Side-chain replacements in a nanobody against a Thiothrix Sel1 repeat family protein

Target, the Sel1 repeat family protein: MSKFPLLAFLVVFSVSANESPPTSPVPTPTNEIILDLQSEDPYVQNNLGWKYESGNGVPRNDSEAVKWFRKSAEQGNPYGQFNLGWMYENGRGIPHDLTQARQWYQRAATQGLGYAQEAMLRLGQQ

Starting nanobody (VHH): QVQLVESGGGLVQAGGSLRLSCVVSGSISDDDAMGWYRQAPGKQRELVAAILGYGRTIYVDSVKGRFTISKDNAKKTVYLQMNSLKPEDTADYFCNLEYGLLLGDSVWGQGTQVTVSS

Predicted starting complex, target first:
């Protein structure tokens, strides 16, 4: 009479497909930045533009800053309009263009933004 | 309800220095913009200096190199260090807070008088 060995192990390992680990010490965006990238709020868009312009939470990127300032500016945010004008005036992330700078500053100034009104005075002397 | 209280004004001789302070009775964040404006008798209020929510500073040409704006979020305070003062700097100085960079949602202090004698 033989004994039955009870052996019933079924170990199922789920295999997750992982991306390769980062190969460099390049900073990754914070969770706040990732959520901001999905926002349609012109205030959030303007702040995201500033974070790229200054390198806050992401590597500095003037072209990305311009993109986000433009999204904000086109929605009528006067700070976005001012910042986009400033990027044009300084040729940061976009070719230098004083005509565009004045146009964007004028829109912000018409909304009563003191910073843009000062920029118009400075540029209006040309 | 947020209130701004300016201090540090007074009478000073030309070439002297003053440090203005503006204490905020509420919370301020890195996103808030703060500025100093001034108004001489019979003139319109004009921007003097601002610190944007991103740390970018703005100065009018007449004060560049003489005035420095700074912000301390932990103390809820914005400062205007005024050096090499001129009689033309005589005015009421007002602190301004613009919440979240939203248009039309701003707060003003009561002002502090600066008088620069020759």
């Amino acid at each position: 009479m033989s004994k039955f060995p009870l052996l019933a192990f079924l170990v199922v390992f789920s295999v997750s497909a992982n991306e390769s680990p980062p190969t460099s010490p390049v900073p990754t965006p914070t969770n706040e930045i990732i959520l901001d990238l999905q926002s349609e709020d012109p205030y959030v868009q303007n702040n995201l533009g500033w974070k790229y312009e200054s390198g806050n939470g992401v590597p500095r990127n003037d072209s990305e800053a311009v993109k986000w300032f433009r999204k904000s500016a086109e929605q009528g945010n006067p700070y976005g309009q001012f910042n986009l004008g400033w990027m044009y005036e300084n040729g940061r992330g976009i070719p230098h263009d004083l005509t565009q700078a004045r146009q964007w500053y004028q829109r912000a100034a018409t909304q009563g933004l003191g910073y843009a009104q000062e920029a118009m005075l400075r540029l209006g002397q040309q | 309800q947020v209130q701004l209280v300016e201090s540090g004004g007074g009478l000073v001789q030309a070439g002297g220095s003053l440090r203005l302070s503006c204490v905020v009775s509420g919370s301020i964040s890195d996103d808030d913009a703060m500025g100093w404006y001034r108004q001489a008798p019979g003139k319109q209020r004009e921007l003097v200096a601002a610190i944007l929510g991103y740390g970018r500073t703005i100065y009018v040409d007449s004060v560049k190199g003489r005035f420095t704006i700074s912000k301390d979020n932990a103390k809820k305070t914005v400062y205007l260090q005024m050096n090499s003062l001129k009689p033309e700097d005589t005015a009421d100085y007002f602190c301004n807070l613009e919440y979240g960079l939203l248009l039309g949602d701003s707060v003003w202090g009561q002002g502090t008088q600066v008088t620069v004698s020759s």

The site is mostly helical. The target's helices supply aromatic residues (Tyr43, Trp50, Phe69, Tyr79, Phe82, Trp86, Tyr115), polar and charged ones (Asn47, Lys51, Glu53, Ser54, Asn83, Glu118), and Met87 and Gly114, while its loops add Asn56 and Leu113. Numbering is sequential along each chain and follows no antibody scheme.

All structures, and all verdicts on whether binding improves, declines or holds, are computed rather than measured. Each mutant is made from and compared with the parent sequence, meaning the best design up to that point.

1. A50E, in CDR2, is predicted to be harmful. It puts a longer, acidic side chain in place of a methyl group. Neither the starting nanobody nor the mutant can be placed reliably on the target, so contacts cannot explain the result. Ala50 stays.

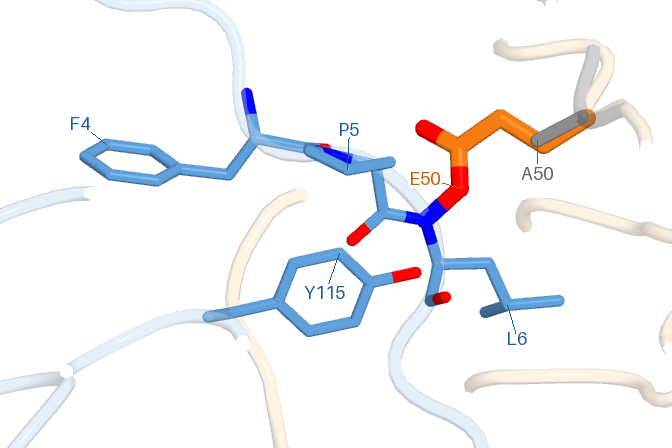
A50E near target Phe4, Pro5, Leu6 and Tyr115, with the old binder laid onto the new pose, the old side chain gray, the new one orange and target residues blue. Here and below, any dashes link polar atoms that lie close in one sampled model; a bond that most other predictions lack is treated as absent in the text.

2. I58N, also in CDR2, gives a poorer predicted binder. A branched hydrocarbon becomes a polar amide, but the binding mode is uncertain before and after, and no particular contact can be blamed. Ile58 is kept.

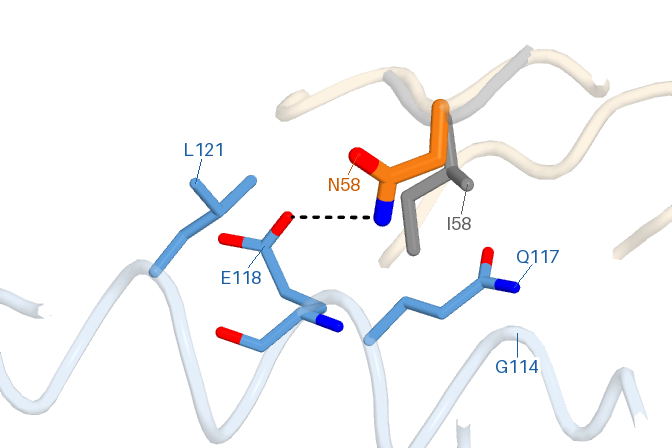
I58N near target Gly114, Gln117, Glu118 and Leu121, with the old binder laid onto the new pose.

3. L52N is inferior by the score. This CDR2 replacement likewise trades a hydrophobic side chain for an amide, again with no dependable complex to interpret. The starting nanobody remains the parent sequence.

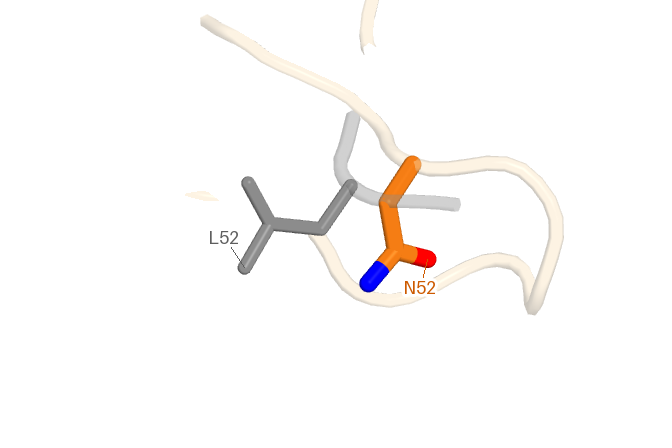
L52N, with the old binder laid onto the new pose and no target residue close enough to draw.

4. L102Y, in CDR3, is predicted to be advantageous and becomes the parent sequence. The nanobody now has a pose from which contacts can be read, yet Tyr102 itself makes no consistent contact with the target. Its effect may be indirect, perhaps through the shape of the loop, but the contacts do not establish this.

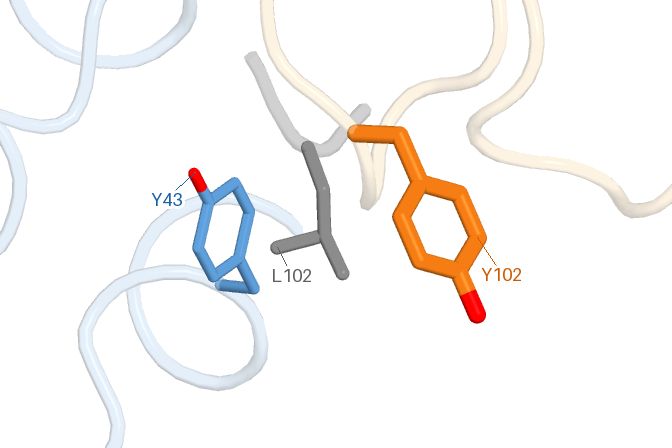
L102Y shown with target Tyr43.

5. With E98R, in CDR3, the modelled interaction gets much weaker. Glu98 rests against target Tyr115 in the parent sequence, whereas the mutant has no reliable placement. The reversed charge, the longer side chain or both may be responsible. Glu98 is retained.

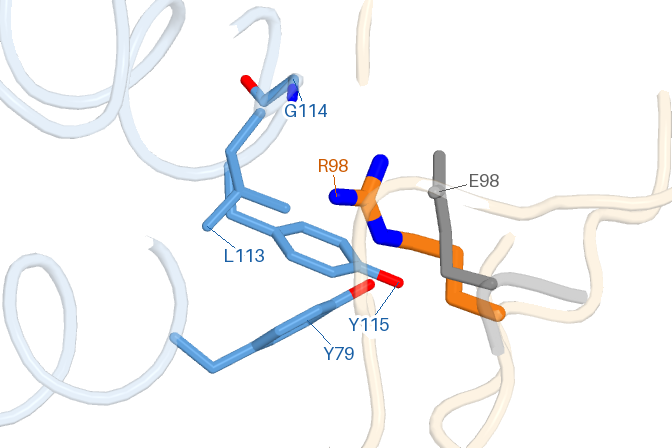
E98R laid onto the earlier pose, with target Tyr79, Leu113, Gly114 and Tyr115.

6. R56Y, in CDR2, is predicted to be severely damaging and is discarded. Arg56 forms a salt bridge with target Glu53, hydrogen-bonds to target Asn83 and lies against target Trp86. With tyrosine, the complex becomes uncertain. A phenol ring can pack and hydrogen-bond, but it lacks the positive charge and flexible reach that probably let arginine serve these partners together.

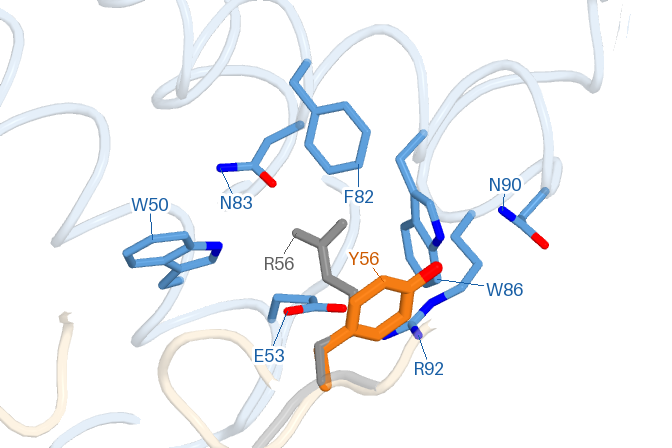
R56Y laid onto the earlier pose, among target residues including Trp50, Glu53, Asn83 and Trp86.

7. R56V is a far poorer predicted binder and has no well-defined pose. Valine is short and nonpolar, so it can reproduce neither the salt bridge to target Glu53 nor the hydrogen bond to target Asn83. Together with R56Y, this suggests that hydrophobic surface is no substitute for those polar interactions. Arg56 stays.

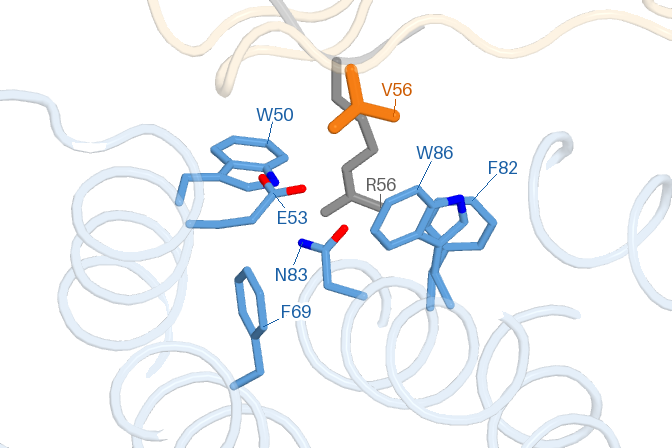
R56V laid onto the earlier pose, among target residues including Trp50, Glu53, Asn83 and Trp86.

8. L52A is predicted to be very harmful. Leu52 in CDR2 sits against the rings of target Phe82 and Tyr115, and trimming it to a methyl group leaves the binding mode unresolved. Alanine is probably too small to cover this aromatic surface. Leu52 is kept.

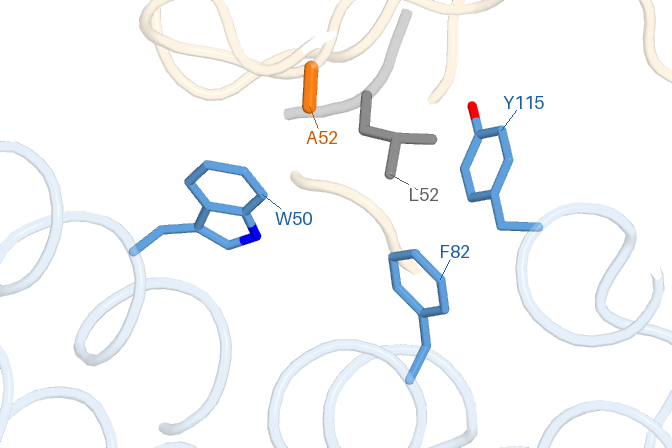
L52A with target Trp50, Phe82 and Tyr115.

9. With A33D, in CDR1, the modelled interaction gets much stronger. Ala33 only packs against target Tyr115, whereas Asp33 keeps that packing and adds a hydrogen bond, plausibly because a carboxylate is a good acceptor for a tyrosine hydroxyl. Elsewhere, binder Asp31 gains a hydrogen bond to target Asn47, and binder Tyr37 and Glu98 come into contact with target Gly114 and Leu113, respectively. Binder Ala50 loses target Tyr115, and binder Leu103 loses target Pro78. The benefit may therefore reflect a wider adjustment of the interface as well as the new bond. A33D/L102Y is now the parent sequence.

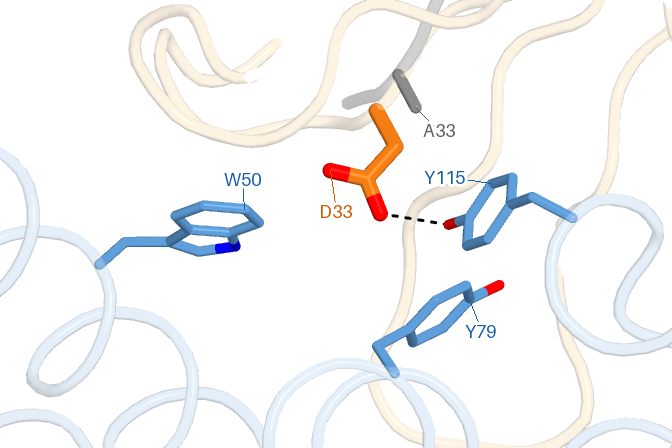
A33D with target Trp50, Tyr79 and Tyr115.

10. Y54F, in CDR2, is markedly inferior by the score. Tyr54 lies against target Trp50, Lys51, Ser54 and Asn56, and phenylalanine keeps all of these except Ser54. The side chains differ only by a hydroxyl, so that group probably suits this polar part of the site, although no hydrogen bond is seen from it. Tyr54 remains.

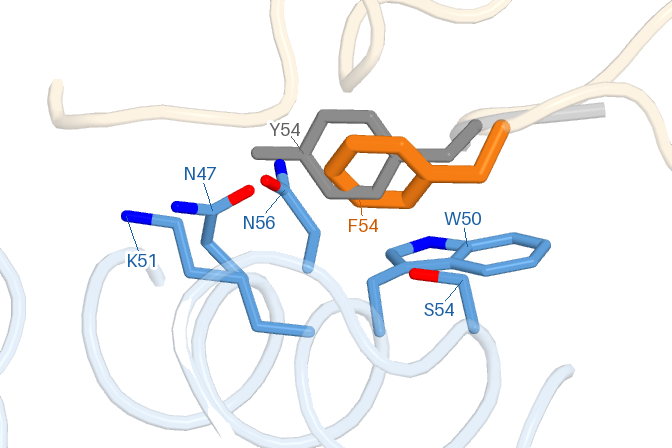
Y54F with target Asn47, Trp50, Lys51, Ser54 and Asn56.

11. G53I, in CDR2, is predicted to be highly damaging. Gly53 only grazes target Trp50, and the mutant cannot be positioned with confidence. There may be too little room for a branched side chain beside the indole, or the loop may need a backbone shape that glycine permits. Gly53 is retained.

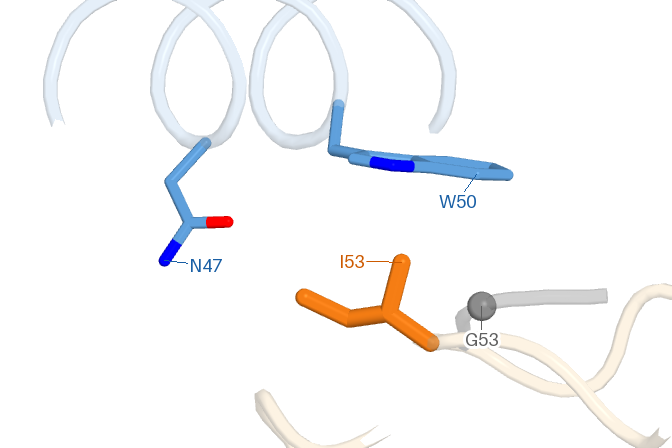
G53I with target Asn47 and Trp50.

12. L52I is predicted to be tolerated, with essentially no change. Leu52 now contacts target Trp50, Phe82 and Tyr115, and isoleucine reaches the same rings. This patch appears to accept different branching when size and hydrophobicity are conserved. With no clear gain, the parent sequence keeps leucine.

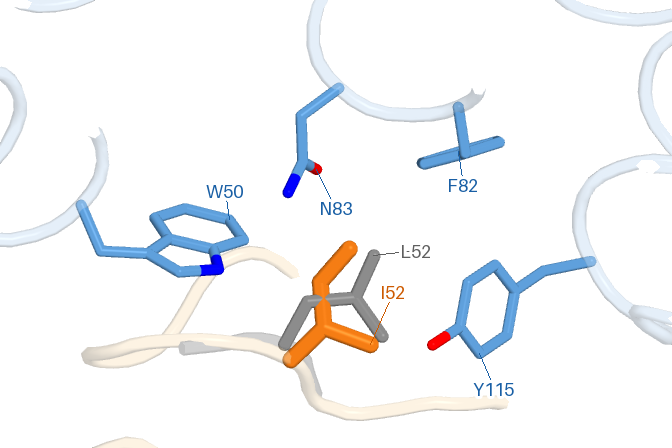
L52I with target Trp50, Phe82, Asn83 and Tyr115.

13. D31V, in CDR1, yields a better predicted binder. Asp31 hydrogen-bonds to target Asn47, while Val31 simply packs against it. One possible reason is that the hydrogen bond does not repay the cost of stripping water from a carboxylate, a cost that valine avoids. D31V/A33D/L102Y is carried forward.

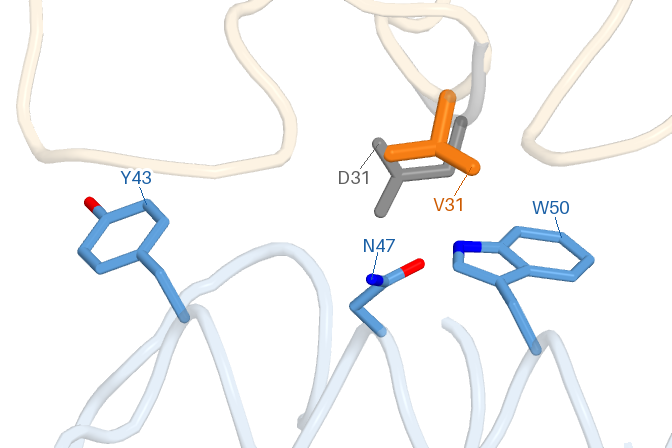
D31V with target Tyr43, Asn47 and Trp50.

14. L52N, made this time in the current parent sequence, leaves the modelled interaction far weaker and is dropped. Leucine nestles against target Trp50, Phe82 and Tyr115, but asparagine gives no trustworthy complex. Because the two side chains are similar in shape, the amide's polarity is the likely mismatch with these rings.

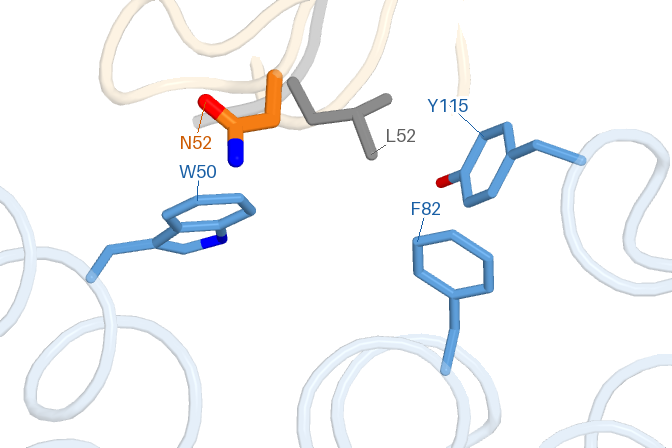
L52N laid onto the earlier pose, with target Trp50, Phe82 and Tyr115.

15. Y99I, in CDR3, is predicted to be harmless but brings no clear benefit. Either side chain only brushes target Tyr79, which suggests that the binder's ring adds little here. Binder Val31 gains a contact with target Trp50 without any evident net effect. Tyr99 stays.

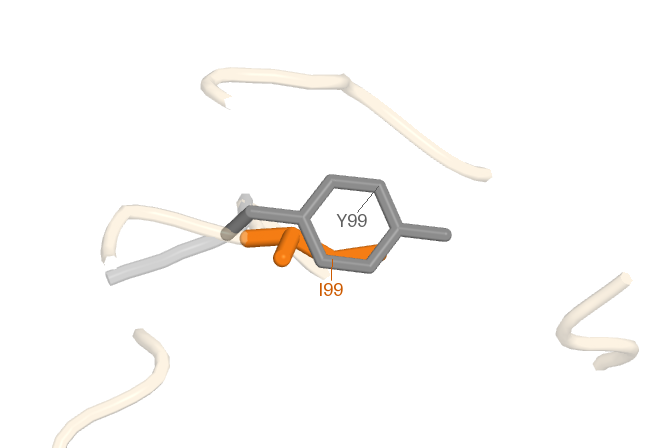
Y99I, with no target residue close enough to draw.

16. L52K is far inferior by the score and is not kept. Leucine's packing against target Trp50, Phe82 and Tyr115 gives way to an uncertain binding mode. Lysine has a long aliphatic stem, but burying its charged tip in this patch is probably too costly.

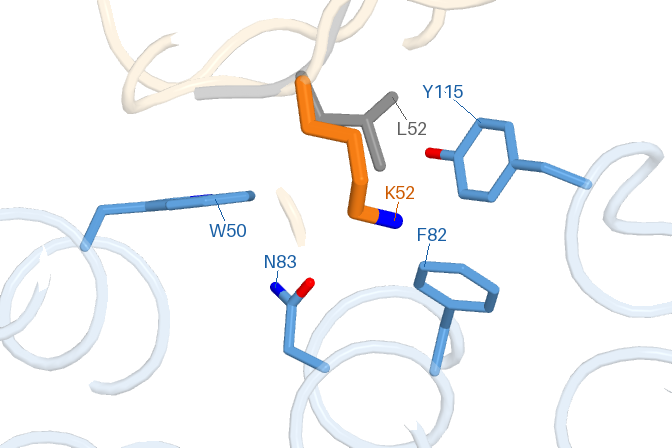
L52K laid onto the earlier pose, with target Trp50, Phe82, Asn83 and Tyr115.

17. G100K, in CDR3, is predicted to be strongly harmful. Gly100 makes only a glancing contact with target Tyr43. Lys100 instead leans on target Tyr79, while binder Leu103 loses its packing against target Tyr43. The added bulk or charge may displace the loop, costing more than the new contact returns. Gly100 is kept.

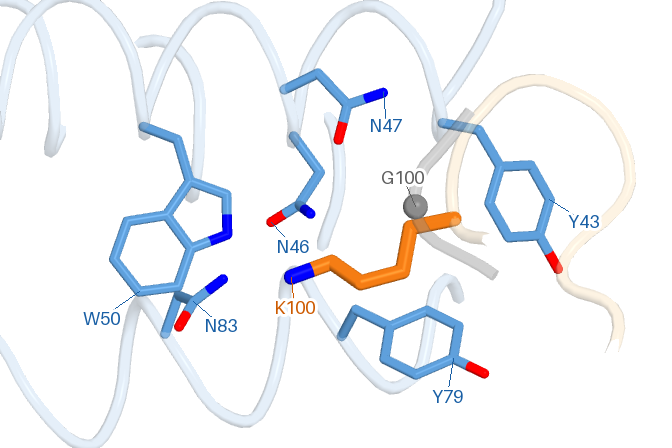
G100K among target residues including Tyr43, Asn47, Trp50 and Tyr79.

The best design overall is D31V/A33D/L102Y: QVQLVESGGGLVQAGGSLRLSCVVSGSISDVDDMGWYRQAPGKQRELVAAILGYGRTIYVDSVKGRFTISKDNAKKTVYLQMNSLKPEDTADYFCNLEYGLYLGDSVWGQGTQVTVSS

It is a far better predicted binder than the starting nanobody, and its interface is modelled with confidence. Whether it really binds is unknown.

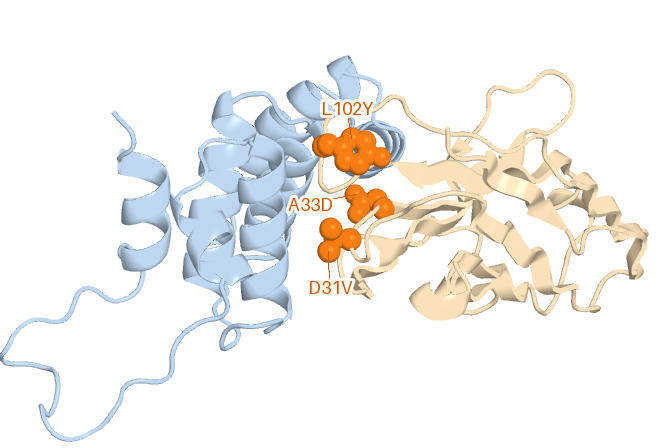
The whole final complex, with the target pale blue, the binder pale orange and the side chains of D31V/A33D/L102Y as orange spheres.

The predictions favor a binder that covers the target's aromatic residues and places specific polar groups around them. In CDR2, position 52 calls for leucine or isoleucine against target Trp50, Phe82 and Tyr115, with binder Ile58 sharing the latter two rings. Glycine is favored at 53, tyrosine with its hydroxyl at 54, and arginine at 56, where it engages target Glu53 and Asn83 and lies against target Trp50 and Trp86.

In CDR1, the predictions favor aspartate at 33, hydrogen-bonded to target Tyr115, and valine over aspartate at 31. In CDR3, they favor Glu98, which in the final model hydrogen-bonds to target Tyr79 and contacts target Leu113, along with Gly100 and, for unclear reasons, Tyr102. Position 99 accepts tyrosine or isoleucine. Binder Leu101 and Leu103 cover target Asn47 and Tyr43, and framework Tyr37, Leu47 and Val60 extend the interface over target Gly114, Tyr115 and Glu118, although no mutant tests these positions.

The predictions disfavor a small, polar or charged residue at binder position 52, added bulk at 53 or 100, phenylalanine at 54, tyrosine or valine at 56, and charge reversal at 98. Glutamate at 50 and asparagine at 58 are also disfavored, on the weaker evidence of models with uncertain poses.